# Side-chain swaps in a minibinder against a thiazole biosynthesis protein

A binder at this site had to cover exposed hydrophobic side chains while accommodating the acidic and basic groups beside them. The surface, formed by helices and loops, belonged to the 4-methyl-5(B-hydroxyethyl)-thiazole monophosphate biosynthesis protein of Halobacillus. All structures and changes in binding came from computation, not experiment.

Target sequence: MPIGVVLYPGFSEYEITVALSVFKQAEQKVTYIGLDEERVTGESGLECVVNETVEKVSPGGYDCILLPGVDDFKHLVDHVTLINFIQKTSEEDVLIGAISSAPYFLAMSGVLNHQSYTTGLTKEQRVFLNVFNENTYMDETVVVSKSLITAKGSAFVEFGLRLGRTLGLDFDPSWYSQLEA

Starting binder, 73 residues: MTEEELVERVERKAREWLEEQGLWDPDFVMEVKPYEEDGDYYFAVKFSKDEESLDALWLSFYLDPDDGDIRLR

A model of the two together, with the target as the first chain:
Amino acid sequence: MPIGVVLYPGFSEYEITVALSVFKQAEQKVTYIGLDEERVTGESGLECVVNETVEKVSPGGYDCILLPGVDDFKHLVDHVTLINFIQKTSEEDVLIGAISSAPYFLAMSGVLNHQSYTTGLTKEQRVFLNVFNENTYMDETVVVSKSLITAKGSAFVEFGLRLGRTLGLDFDPSWYSQLEA
Amino acid sequence: MTEEELVERVERKAREWLEEQGLWDPDFVMEVKPYEEDGDYYFAVKFSKDEESLDALWLSFYLDPDDGDIRLR
């Protein structure tokens, strides 16, 4: 089944680049899923045309749902269709990958109540947002749980590699290694 | 000292630090929330264009138990 990559205005393009490269290397099909049938522009100005929308797809048709972060996600705070899609994805036990600020959407969907996670959001940000379960938070670069992989934004390489390994994909991780000086 | 008095001290310390860094903007909003971590008491600071923005400067201060001073974390 394909990987579903959810795109929304202002998404951080760099955070999913290694994951996308791993999927391409493994010949894994990817579907880009928007919140509506519009073009999506990332934080750095990449304009994307989405294949589907969250209201038109079933999470059960995907091996994984991937959620990039957004620096200023004010426009997504109360986004009912995104929250409902994540809730449905979790109820169907579909693997979720969420990086940087994207675990905020998991918190709003109740996904973080029973699973360990990390996030790129700082303690101060989590205090102000006031939706996170601090009892399940782990201060690690990447956290792998039963149906969830979460990461800090700076760990986007490790995040992509861990997604590939968890999905059992055939890829060469040395493409993303730094060489010794 | 009351929590309100501590928050006022944090606001002054945060402004001083922001001014020293060249980051103070009088049109920006400062918000302060106390929190605890590992038994220690801290104050989270959000300094942003408006209260709804999440593109902000985020700081943390703590009350030093040794001298009662408020220090940047």
């Amino acid at each position: 089944m394909p990987i579903g990559v959810v795109l929304y205005p202002g998404f951080s393009e760099y955070e999913i680049t290694v994951a996308l490269s791993v999927f391409k290397q493994a010949e894994q099909k990817v579907t880009y899923i928007g919140l509506d049938e519009e073009r999506v522009t990332g934080e750095s100005g990449l304009e994307c045309v989405v294949n589907e929308t969250v209201e038109k797809v079933s999470p059960g048709g995907y091996d994984c749902i991937l959620l990039p972060g957004v620096d200023d996600f004010k426009h997504l705070v109360d986004h009912v269709t995104l929250i409902n899609f994540i809730q449905k994805t979790s109820e169907e036990d579909v693997l979720i990958g969420a990086i940087s600020s994207a675990p905020y959407f998991l918190a709003m969907s109740g996904v973080l109540n029973h699973q360990s996670y990390t996030t790129g959001l700082t303690k101060e940000q989590r205090v102000f947002l006031n939706v996170f379960n601090e009892n399940t938070y782990m201060d690690e670069t990447v956290v792998v749980s039963k149906s969830l992989i979460t990461a800090k934004g700076s760990a986007f390489v490790e995040f992509g590699l861990r997604l590939g390994r968890t999905l059992g994909l055939d890829f060469d991780p040395s493409w993303y290694s730094q060489l010794e000086a | 000292m009351t929590e309100e008095e501590l928050v006022e001290r944090v606001e002054r310390k945060a402004r001083e630090w922001l001014e020293e860094q060249g980051l103070w903007d009088p049109d920006f909003v400062m918000e302060v929330k106390p929190y605890e971590e590992d038994g220690d008491y801290y104050f989270a600071v959000k300094f942003s264009k408006d209260e709804e923005s999440l593109d902000a400067l985020w700081l943390s201060f703590y009350l030093d138990p040794d001298d009662g001073d408020i220090r940047l974390r």

Initially, the binder's three strands lay against the target helix bearing Lys123, Glu124, Gln125, Val127 and Phe128, while a binder loop met target Asp72 and Phe73. Each variant carried two binder swaps and was compared with the baseline, the best design at that point.

## Glutamate 36 to aspartate, aspartate 55 to arginine

This variant was predicted to be neutral, leaving the baseline unchanged. Loop residue Arg55 kept contact with target Asp72 and added a salt bridge to Asp71, while binder Asp50 paired with target Lys74. Possibly offsetting this, binder Leu54 lost packing against Asp72, and strand position 36 stopped grazing target Lys123.

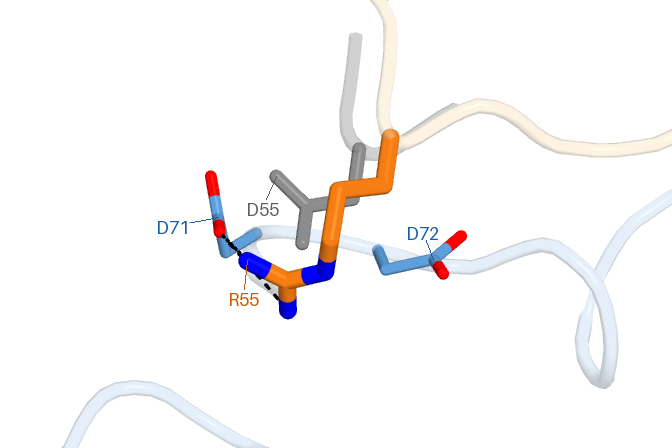
Aspartate 55 to arginine near target Asp71 and Asp72, with the old side chain gray, the new orange and target residues blue. Each close-up shows one of several predicted models, with close polar atoms joined by dashes; a bond that most other predictions lack is treated as absent in the text.

## Lysine 33 to leucine, serine 60 to asparagine

The pair was computed to be strongly unfavorable and was discarded. No reliable binding mode emerged. On the strands, Lys33 had covered target Val127 and Phe128 and hydrogen-bonded to the latter's backbone, which leucine's side chain cannot do. Ser60 had hydrogen-bonded to target Glu124. Either swap could have been responsible.

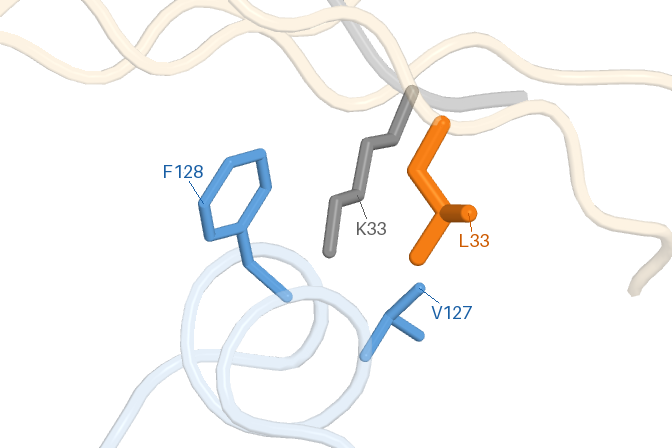
Lysine 33 to leucine beside target Val127 and Phe128.

## Leucine 54 to threonine, leucine 59 to phenylalanine

These swaps were predicted to be neutral and were not adopted. Like leucine, loop residue Thr54 contacted target Asp72 and Phe73, but it added hydrogen bonds to the Phe73 and Lys74 backbone. Binder Asp55 now approached Asp72, and repulsion may have cancelled any gain. Strand position 59 still only brushed target Glu124.

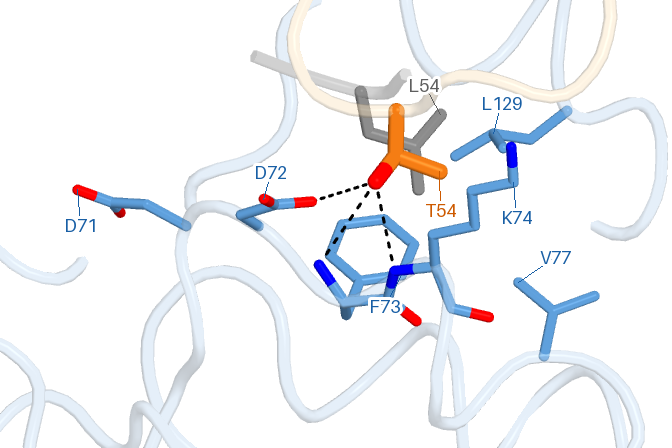
Leucine 54 to threonine near target Asp72, Phe73 and Lys74.

## Lysine 46 to glycine, leucine 54 to isoleucine

The variant underperformed severely in silico and was dropped. Its placement was uncertain. Glycine removed a side chain that had rested on target Phe128 and may have loosened the second strand; isoleucine altered the loop's shape beside target Phe73.

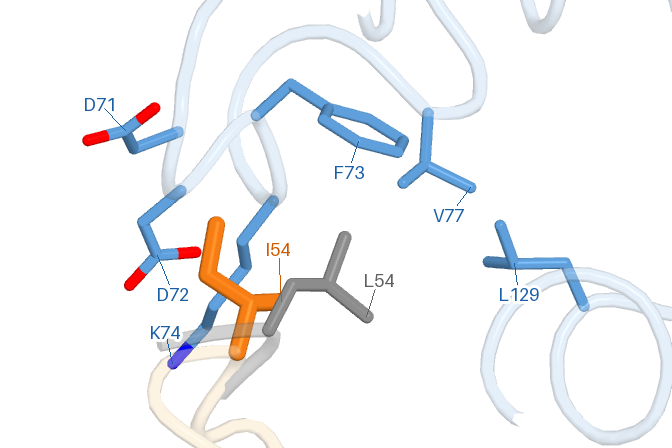
Leucine 54 to isoleucine, overlaid on the earlier design's pose, near target Asp72 and Phe73.

## Serine 53 to asparagine, leucine 54 to methionine

This combination was predicted to be deleterious, so the baseline stood. Both original loop residues had hydrogen-bonded to target Asp72, Leu54 through its backbone. Longer side chains might have disturbed that arrangement, but no dependable complex was obtained.

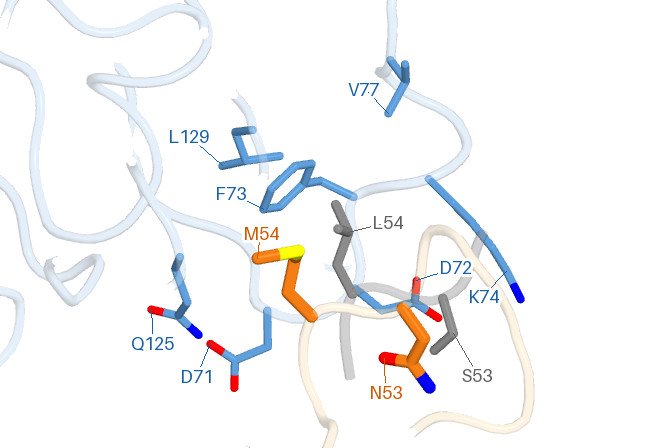
Serine 53 to asparagine and leucine 54 to methionine near target Asp72, Phe73 and Lys74.

## Lysine 33 to arginine, lysine 46 to arginine

The swaps were computed to be highly unfavorable and were rejected. Both lysines had lain against target Phe128, and the arginine variant could not be placed reliably. Charge was conserved, suggesting that the broader guanidinium group fitted poorly at one or both positions.

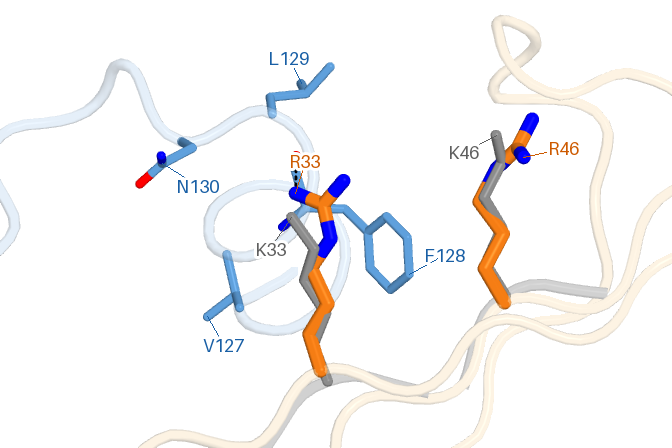
Lysines 33 and 46 to arginine beside target Val127 and Phe128.

## Glutamate 31 to glutamine, aspartate 55 to lysine

The variant outperformed in silico and became the baseline. Gln31, on the first strand, preserved contact with target Phe128, whereas Lys55 only skimmed target Asp72 and binder Leu54 lost its packing there. Contacts did not explain the gain; removing negative charge near an acidic target may have helped.

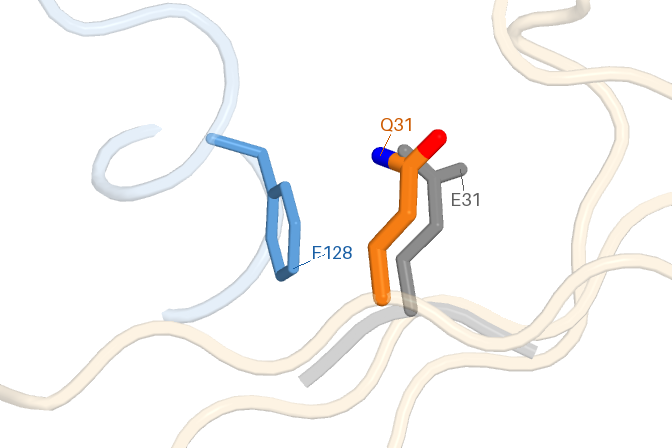
Glutamate 31 to glutamine beside target Phe128.

## Serine 53 to arginine, serine 60 to arginine

This pair was predicted to be strongly deleterious and was set aside. Ser53 had lightly touched target Asp72 and Lys74, and Ser60 had bonded to Glu124. Despite those nearby acids, the arginines gave no credible complex, perhaps because of their bulk.

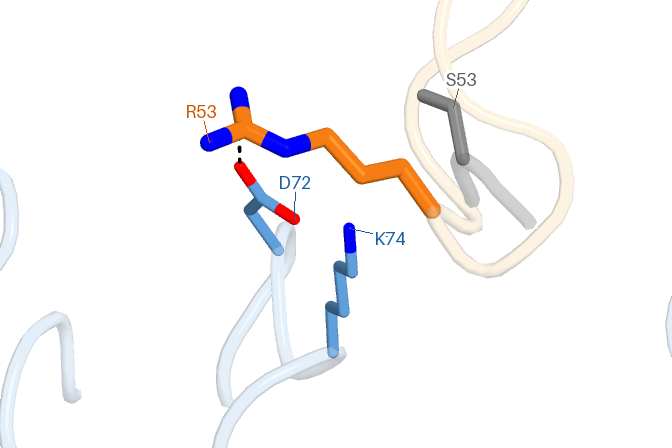
Serine 53 to arginine near target Asp72 and Lys74.

## Glutamine 31 to asparagine, serine 53 to aspartate

The computed effect was unfavorable, and neither swap was kept. Asn31 still reached target Phe128. Asp53 formed a salt bridge with target Lys74 but sat close to Asp72, where repulsion plausibly outweighed that benefit.

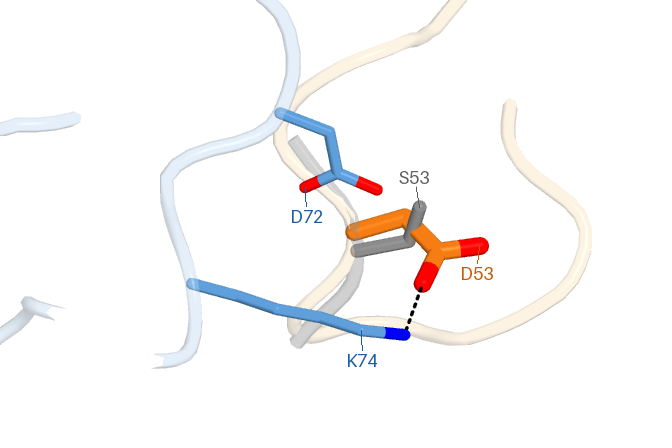
Serine 53 to aspartate near target Asp72 and Lys74.

## Alanine 14 to glycine, leucine 54 to threonine

These swaps were predicted to be beneficial and were carried forward. Helix position 14 lay outside the interface. Leu54 had simply rested on target Phe73; Thr54 also hydrogen-bonded to its backbone and to Asp72. Binder Ser53 bonded to Asp72 again, and Lys55 paired with target Asp71. Threonine may have worked better with lysine at 55 than with aspartate, although Gly14 could also have contributed.

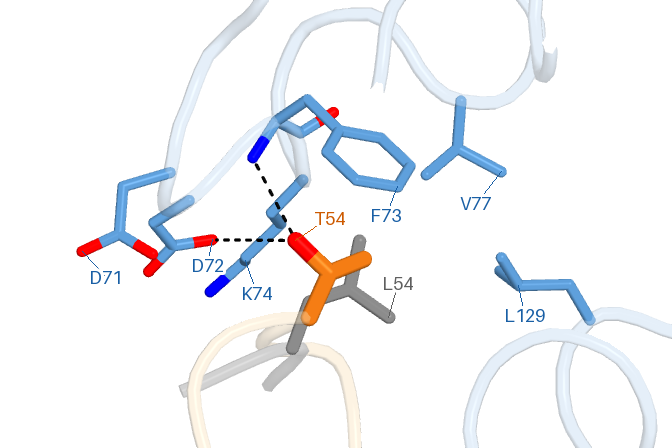
Leucine 54 to threonine near target Asp71, Asp72 and Phe73.

## Glutamate 36 to glutamine, glutamate 52 to phenylalanine

The variant underperformed in silico and was not retained. Loop residue Phe52 contacted target Lys74 more fully than glutamate had, but lacked its complementary charge. Gln36 lost a marginal contact with target Lys123. Binder Ser60 also lost its hydrogen bond to Glu124, another possible cost.

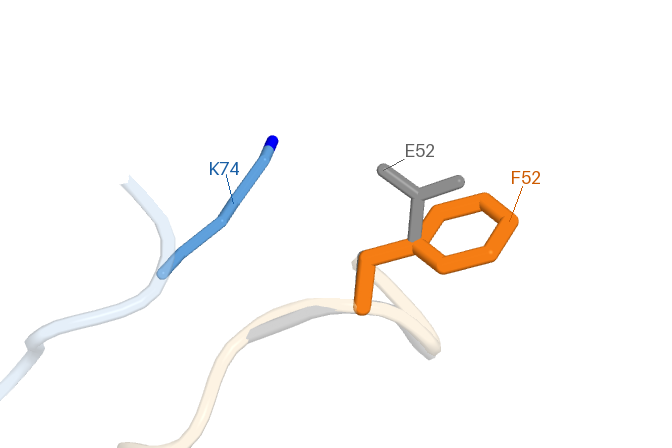
Glutamate 52 to phenylalanine beside target Lys74.

## Valine 32 to tyrosine, glutamate 37 to tryptophan

These first-strand swaps were computed to be very unfavorable and were abandoned. Tyr32, like valine, scarcely reached target Phe128. Trp37 turned a glancing contact with target Lys123 into a fuller one, but the binder shifted and its Lys55 lost the salt bridge to Asp71. Added bulk may have displaced it.

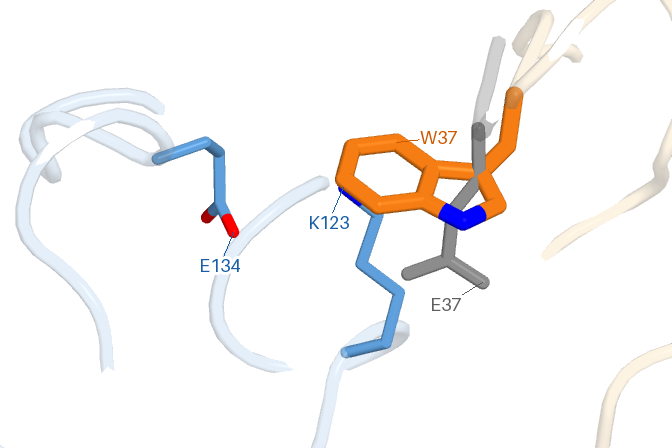
Glutamate 37 to tryptophan near target Lys123 and Glu134.

## Valine 32 to histidine, valine 45 to tyrosine

A large deleterious effect was predicted, and the baseline remained. Both strand valines had been peripheral to target Phe128. No trustworthy arrangement emerged, possibly because the rings disrupted the binder's own packing.

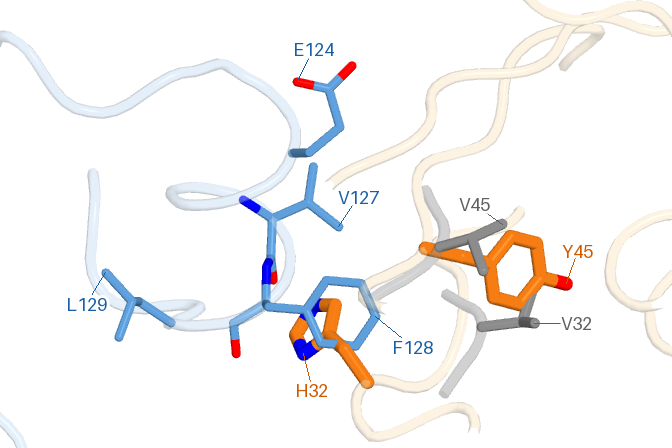
Valine 32 to histidine and valine 45 to tyrosine, overlaid on the earlier design's pose, near target Val127 and Phe128.

## Leucine 59 to phenylalanine, tyrosine 62 to glutamate

This third-strand pair was computed to be favorable and formed the new baseline. Position 59 still only grazed target Glu124, and 62 made no lasting contact. Binder Thr54 gained packing and a backbone hydrogen bond at target Lys74, while Ser53 and the Thr54 backbone lost bonds to Asp72. The benefit was presumably indirect; Phe59 had earlier appeared in a neutral variant.

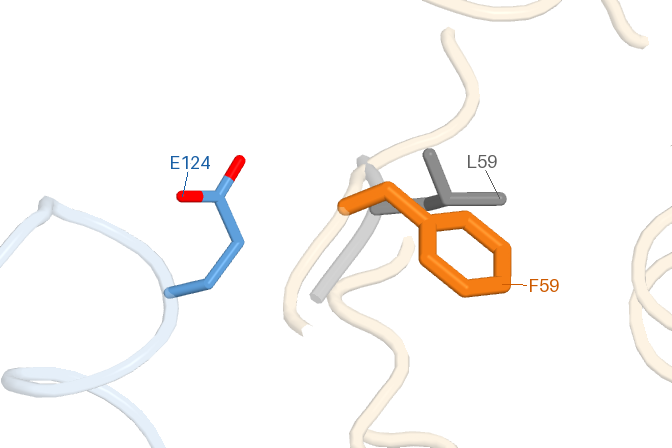
Leucine 59 to phenylalanine near target Glu124.

## Phenylalanine 59 to valine, serine 60 to isoleucine

The swaps were predicted to be deleterious and were not adopted. Val59 remained peripheral. Ile60 touched target Lys123 and Glu124 but lacked serine's hydrogen bond. Binder Lys33, Tyr35 and Ala44 lost contact with target Val127, Lys123 and Glu124, respectively, which new loop hydrogen bonds apparently did not offset.

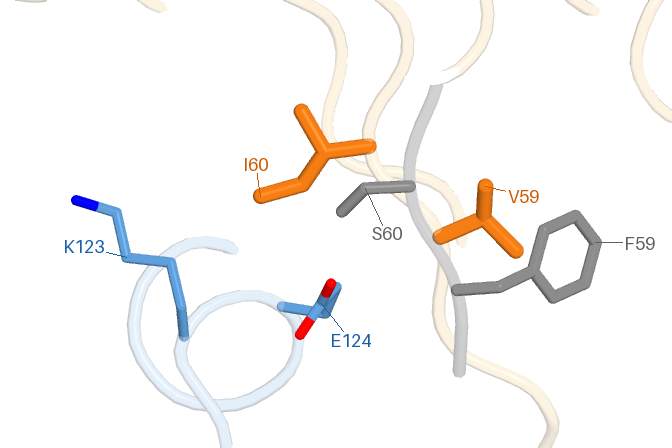
Serine 60 to isoleucine and phenylalanine 59 to valine near target Lys123 and Glu124.

## Arginine 9 to lysine, aspartate 66 to alanine

The predicted effect was neutral, and the baseline was retained. Neither helix position 9 nor loop position 66 engaged the target persistently, before or after.

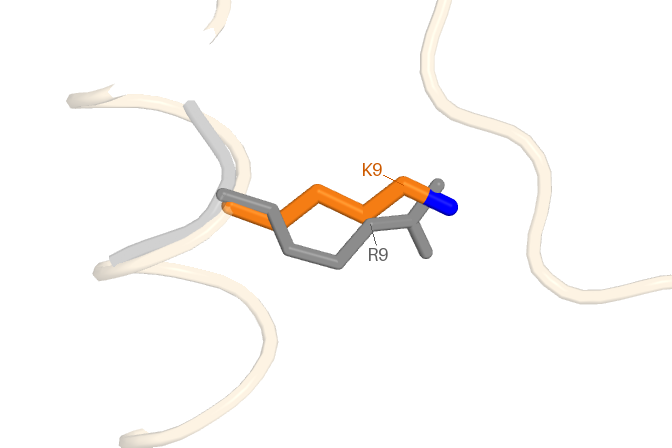
Arginine 9 to lysine, with no target residue close enough to draw.

## The final design and what the predictions favored

The best design carried Gly14, Gln31, Thr54, Lys55, Phe59 and Glu62. It far outperformed the start in silico, with a confidently modelled interface.

Final sequence: MTEEELVERVERKGREWLEEQGLWDPDFVMQVKPYEEDGDYYFAVKFSKDEESTKALWFSFELDPDDGDIRLR

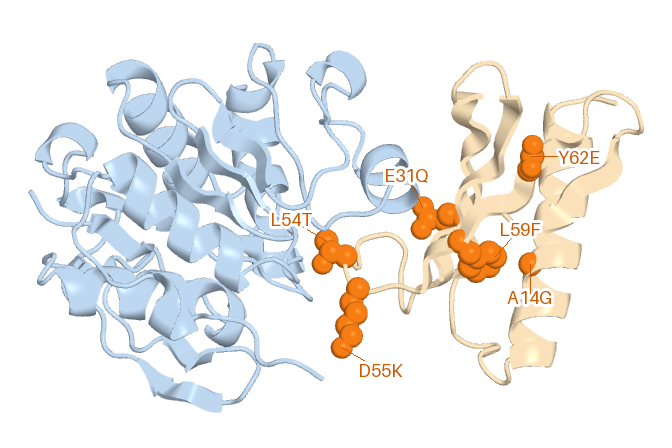
The final complex, with the target pale blue, the binder pale orange and changed side chains as orange spheres.

The predictions favored surrounding target Phe128 with binder Gln31, Lys33, Ala44, Lys46 and Trp58, with Tyr35 covering target Lys123 and Val127. Lysines at 33 and 46 offered slender hydrocarbon chains, and Ser60 a small hydroxyl for target Glu124. In the binder loop, the preferred arrangement was threonine at 54 to bond with the target backbone, lysine at 55 facing Asp71 and Asp72, and acids at 50 and 52 facing Lys74.

Variants that replaced Lys33, Lys46 or Ser60, enlarged or acidified position 53, or placed rings at 32, 37, 45 or 52 were disfavored. Because swaps came in pairs, these individual preferences remained inferences.